Side-chain replacements in a minibinder against a tail fiber assembly protein

Target, tail fiber assembly protein: MATKAINKNGIITVHNGVPKTLYSSSGTYLNAQAMSEASLREAGLYDVVLPEDYNVAIHDLSEIFWDSANAVFTYTKSDKTWSQSLADMKTAKIANLKANANSKLAETDWYIIRKNDDGTAVPSDITTARAAIRTAVGTKETEINALTEKSAVVLYDINLD

Starting binder: SKMELYQMHMNQVAEVKPKIKAMTTEEAKSNKVYFPKILVVTGHEIRETEAEIAAGPTEEAKNRLGALQRLEAAAESVAQDLQDELKARQ

Computed backbone of the complex, before any changes:
Amino acid sequence: MATKAINKNGIITVHNGVPKTLYSSSGTYLNAQAMSEASLREAGLYDVVLPEDYNVAIHDLSEIFWDSANAVFTYTKSDKTWSQSLADMKTAKIANLKANANSKLAETDWYIIRKNDDGTAVPSDITTARAAIRTAVGTKETEINALTEKSAVVLYDINLD
Amino acid sequence: SKMELYQMHMNQVAEVKPKIKAMTTEEAKSNKVYFPKILVVTGHEIRETEAEIAAGPTEEAKNRLGALQRLEAAAESVAQDLQDELKARQ
């Protein structure tokens, strides 16, 4: 369902679709869900759209406003700021990357333990998969350390699946 | 992660909802600006998740859609309560 909003006497109310009762400056509509889109627009109910390229992880939104050029309610976006230093954010992201890697490696650690205990060889597909995880961590750590923006650190994908 | 963001927003709803009548007018005004934004963003995420499910349903995406729908309803309820409370104080 498309998010909608209406301005009634200077107060903008946001709805998760067409409300059952629409309180408009032009009147109260008790069965608003039966109204045509043209009638809803004439009553003042319009879509809410997010600004282009909005990402909740790195942007803040202004107060809601009417965009007459596009006939929608919308927001302007601004960049989030973080009090944590870039270096500390990188350290935390790398720590989480390494925790993800340890979790994945733990799934096959028993093969290594068995080889050490009784000499049974680790299957080659397991050895290859474990090496790939370690290589991916090294690559991603290097990439994280090369980042120059806090927002890029926040957005960096540390999923190893 | 998306589930961490969902949980953060749900915790915020749970924290704020019972306190609306007791909070200062200044706090209520700040929250009245904030929670409709959660509603809009959650609605967008719902539409993206529905498209994802249509293209290739997964149990993870279906669970996420349910969580988003619950957050959307809760955020709408808090936003409405805040608007009603501020109106009553005038």

All structures and changes in binding described here are computed predictions, not measurements.

1. The first candidate is K37R. In the binder's second helix, K37 hydrogen-bonds to the backbone of target L61 and S62 and packs against target L61 and Y75. With the starting design as the baseline, K37R sharply lowers predicted affinity. No reliable pose emerges, so there are no new contacts to read. Arginine keeps the charge, but its broad guanidinium group may fit this site less well than lysine's compact tip.

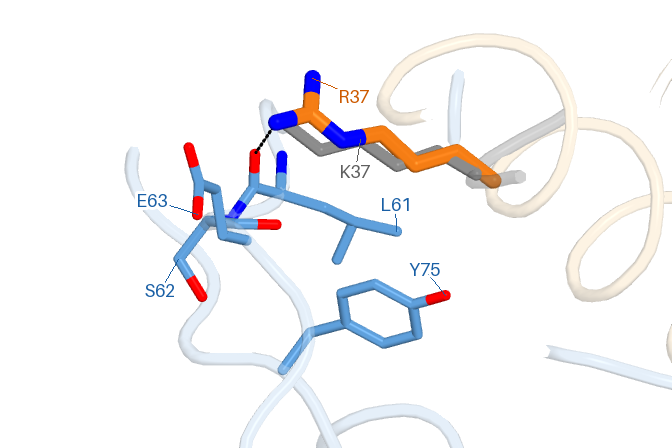
K37R beside target L61, S62, E63 and Y75, with the old side chain gray, the new one orange and target residues blue. The close-ups each come from a single predicted structure, whose polar contacts are dashed; only those that persist from model to model count as bonds in the text.

2. This candidate pairs V41R in helix 2 with E72D in helix 3. V41 rests on Y54 and V56 in a target loop, and E72 lies against target N16. When the pair is modeled, the complex is strongly destabilized. The binder has no dependable placement. A long, charged residue on a hydrophobic patch is a plausible cause, but the shortened acid at 72 could also contribute.

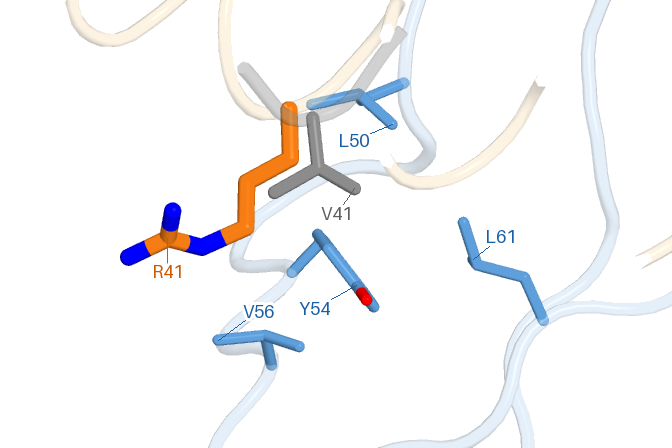
V41R with target L50, Y54, V56 and L61.

3. E72K reverses the charge of the binder residue touching target N16. If the binder takes on E72K, its engagement with the target is predicted to be severely impaired. K72 finds no lasting partner and the pose shifts, separating binder L5 from target V56 and breaking the hydrogen bond from binder R47 to the backbone of target M1. Glutamate may help position helix 3 in a way lysine cannot.

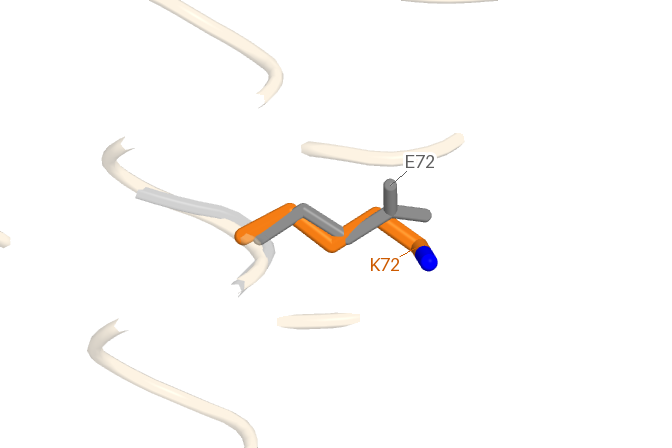
E72K, with the old binder laid onto the new pose and no target residue close enough to draw.

4. P36F replaces a helix 2 proline that sits on target V14. In the model, it leaves the binder about as potent at binding as the current lead, which is still the starting design. F36 reaches both T13 and V14 on the target strand, while binder V41 loses target V56. The gain and loss may cancel. The replacement is not kept.

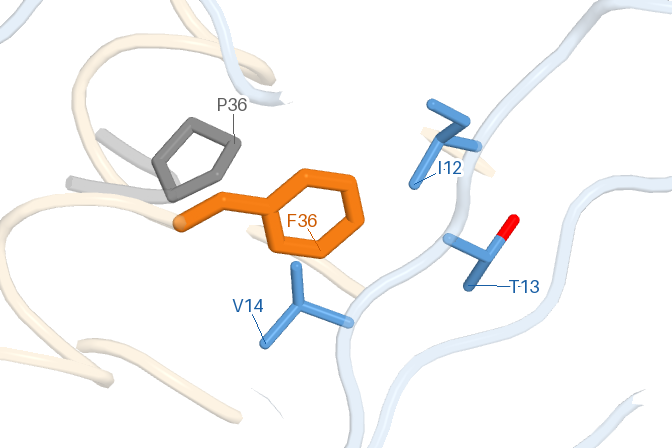
P36F with target I12, T13 and V14.

5. L39W and E72Q come together. Binder L39 lies on target V14, and E72 on target N16. The double replacement heavily compromises predicted affinity. With no trustworthy pose, the cause stays open: tryptophan may be too bulky, the charge at 72 may be missed, or both.

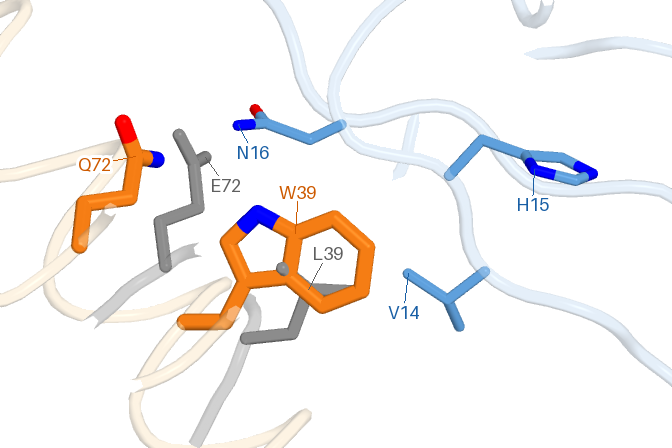
L39W and E72Q with target V14, H15 and N16.

6. K32N changes a helix 2 residue that has no steady contact with the target. Flag on K32N: a predicted affinity gain. N32 has no steady contact either, but binder L39 now reaches target N16 and binder V40 reaches target T3. The effect seems indirect, perhaps a small adjustment in how the helix sits. K32N is carried forward in the current lead.

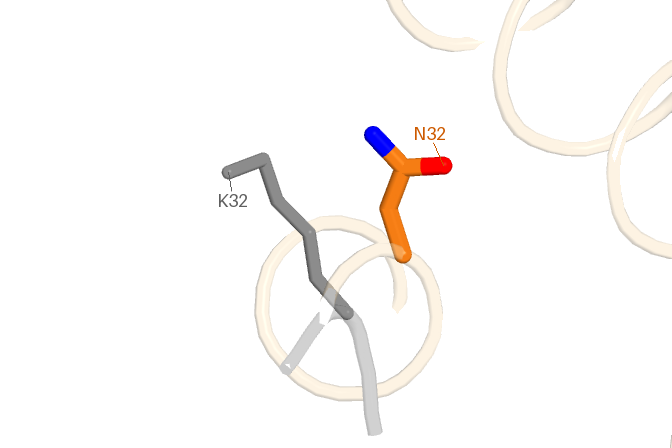
K32N, with no target residue near enough to be drawn.

7. E76S shortens a helix 3 glutamate that, in the current lead, packs against target N16 and hydrogen-bonds to it. The replacement keeps predicted affinity near baseline. S76 only grazes N16, which suggests that the glutamate's bond adds little, as is common for exposed polar contacts. The lead retains E76.

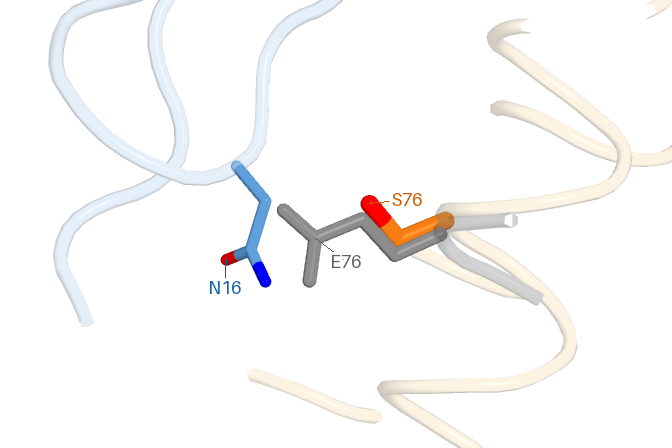
E76S with target N16.

8. V41H puts an imidazole ring where the binder's valine meets target Y54 and V56. The modeled complex is greatly destabilized. H41 still touches V56 but loses Y54. A larger, more polar side chain probably cannot nestle against both as valine does.

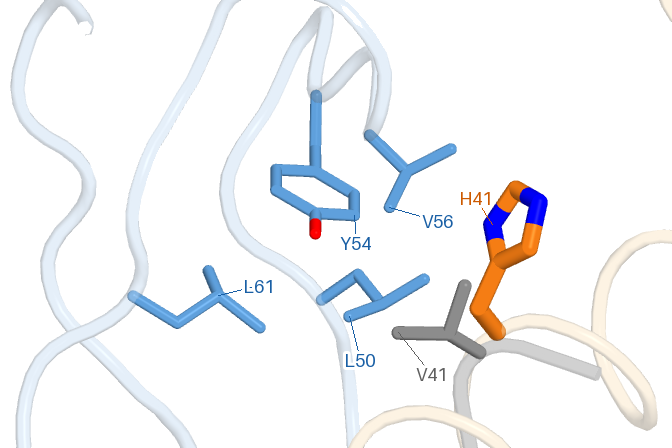
V41H with target L50, Y54, V56 and L61.

9. V41E places an acid at the same contact with target Y54 and V56. With it, the binder's engagement is expected to be badly impaired. The binder adopts a different pose, in which E41 has no stable contact. The cost of burying a carboxylate against nonpolar side chains likely disfavors the original arrangement.

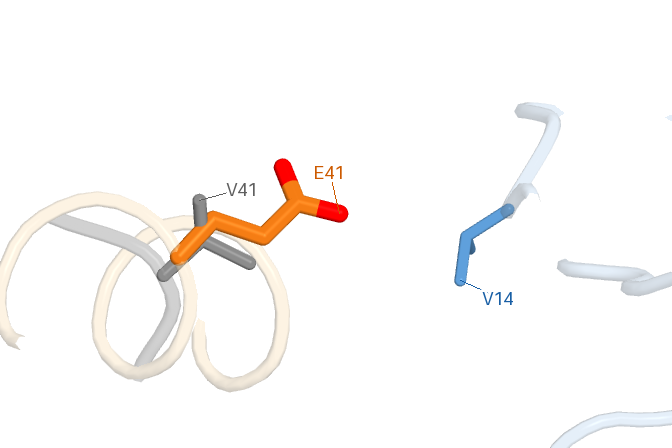
V41E with target V14, the old binder laid onto the new pose.

10. This candidate combines L5G with K37R. L5, in helix 1, touches target V56, while K37 bonds to the backbone of target L61 and S62 and packs against L61 and Y75. The pair is predicted to render the binder less potent than the current lead. G5 loses V56, and binder V40 loses target T3. R37 keeps both backbone bonds and Y75 but no longer packs against L61. That fits the earlier suggestion that lysine suits the site better, though the glycine may share responsibility.

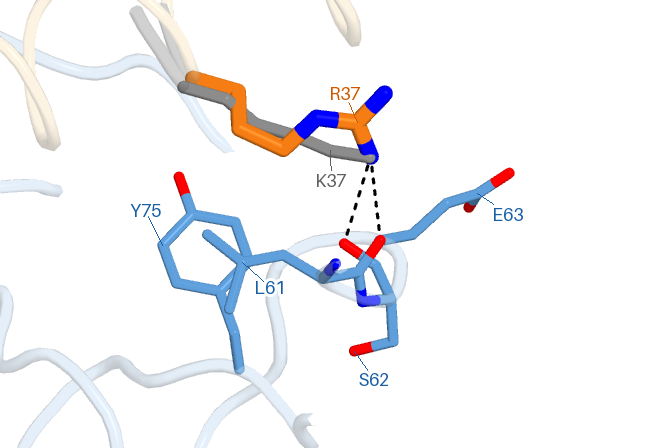
K37R with target L61, S62, E63 and Y75.

11. G43I adds a side chain at a helix 2 position with no persistent target contact. The replacement boosts predicted affinity. I43 settles against target N16, while binder L39 and E76 stop packing there and binder V40 leaves target T3. Isoleucine plausibly fills space that glycine leaves empty, and it may also steady the helix. G43I joins K32N in the current lead.

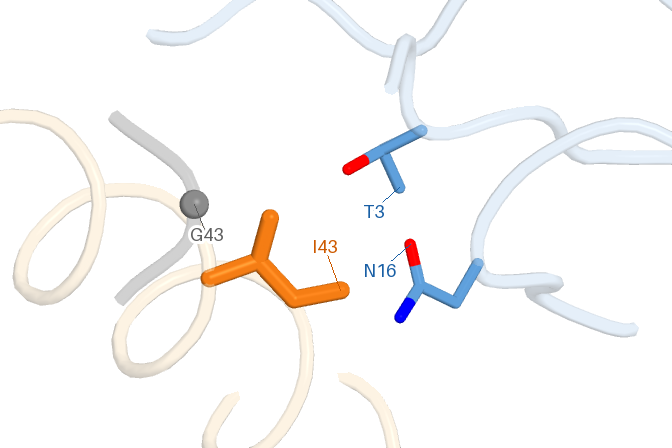
G43I with target T3 and N16.

12. P36N and E48L both fall in helix 2. P36 rests on target V14, and E48 has no steady partner on the target. Flag on the pair: a computed rise in affinity. N36 still packs against V14 and now hydrogen-bonds to its backbone, while L48 remains without a contact. Binder N32 gains a bond to the backbone of target I12, L39 packs against target V14, and H44 reaches target Y54. Binder L5 loses target V56, and R47 loses its bond to target M1. The two asparagine amides appear well suited to the exposed backbone of this strand, but the contributions of P36N and E48L cannot be separated. Both are carried forward.

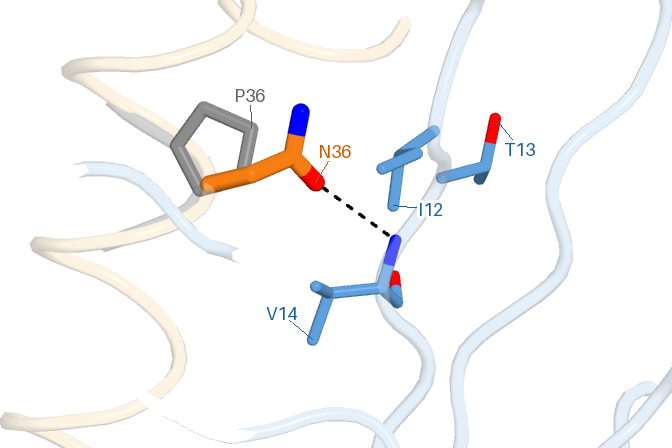
P36N with target I12, T13 and V14.

13. Next come L39F and Q83M. L39 lies on target V14, and Q83, in helix 3, packs against target T13 and hydrogen-bonds to it. Against the current lead, the pair holds predicted affinity at about baseline. F39 covers target V14 and H15, whereas M83 loses the hydrogen bond and only brushes target I11 and T13. Binder R47 gains bonds to target T3 and the M1 backbone, but N32 loses target I12 and H44 loses target Y54. These exchanges may balance out. Neither replacement is kept.

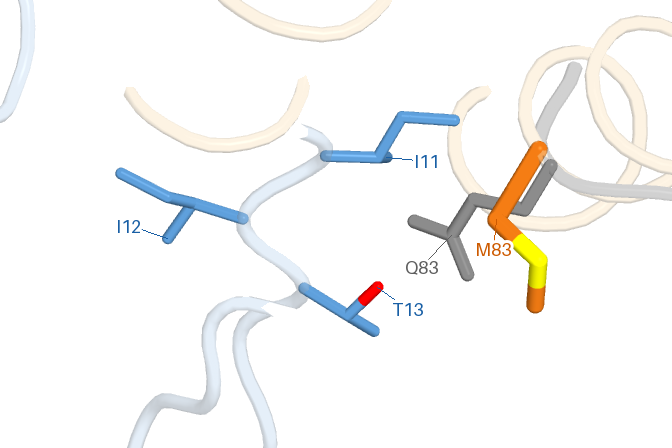
Q83M with target I11, I12 and T13.

14. K87N alters a residue near the end of helix 3 that just skims target Y23. When it is modeled, the complex is essentially unaffected. N87 makes a similarly faint contact with target K8, so the position seems peripheral. K87 stays.

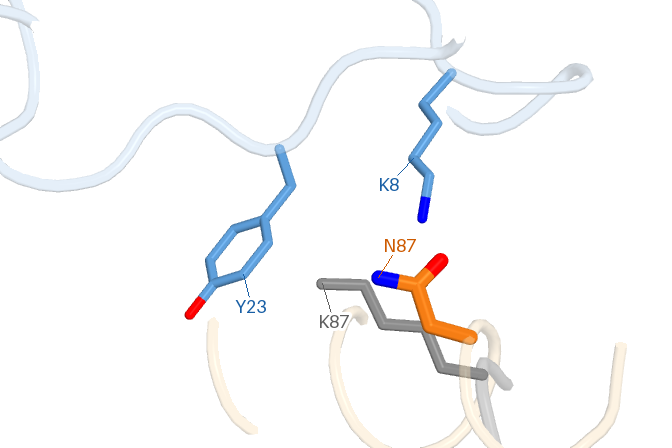
K87N with target K8 and Y23.

15. V41A trims the binder's valine on target Y54 and V56 to a methyl group. If the binder takes it on, predicted engagement is impaired. A41 loses V56 and scarcely reaches Y54. Alanine is nonpolar but probably too small to span the patch, so size seems to matter here along with polarity. V41 stays.

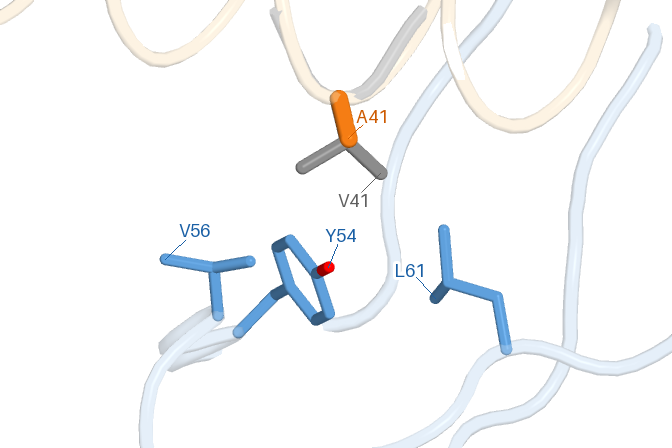
V41A with target Y54, V56 and L61.

The best design overall is candidate 12, which carries K32N, P36N, G43I and E48L. It is predicted to bind far better than the starting design, and its interface is modeled with confidence.

Final binder: SKMELYQMHMNQVAEVKPKIKAMTTEEAKSNNVYFNKILVVTIHEIRLTEAEIAAGPTEEAKNRLGALQRLEAAAESVAQDLQDELKARQ

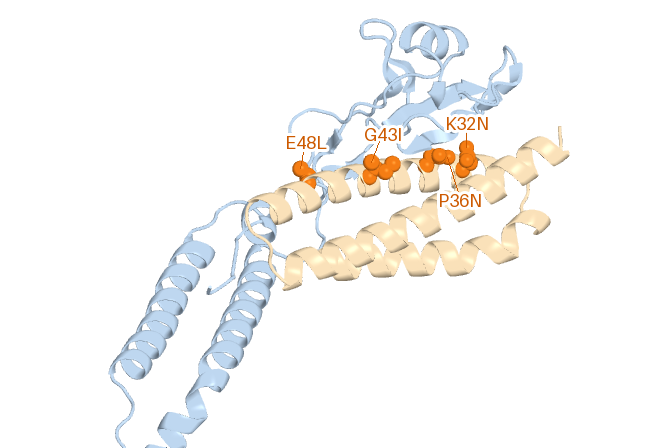
The whole final complex, with the target pale blue, the binder pale orange and side chains that differ from the start as orange spheres.

The predictions favor a binder whose second helix carries most of the interface. Binder V40 packs against target V14, V48, L50 and Y75, while V41 spans target Y54 and V56, flanked by binder H44 and E45. Position 41 prefers a compact, branched, nonpolar side chain over alanine, histidine or a charged residue. At 37, lysine is favored for packing against target L61 and Y75 while bonding to the L61 backbone.

Along the target strand from I12 to V14, the models favor asparagines at binder 32 and 36 that bond to the backbone, with a hydrophobic residue at 39 over V14. Target N16 is best served by isoleucine rather than glycine at binder 43, alongside hydrogen bonds from binder R47 and E72. In helix 3, Q83 bonds to target T13 and L86 touches target I11, while positions 76 and 87 tolerate the smaller polar residues tried.

The predictions argue against changing V41, putting arginine at 37 or reversing the charge at 72. Aspartate or glutamine at 72 and tryptophan at 39 also warrant caution, though each appears only in a pair. Phenylalanine at 36 or 39 touches more of the target without a predicted benefit in the candidates tried.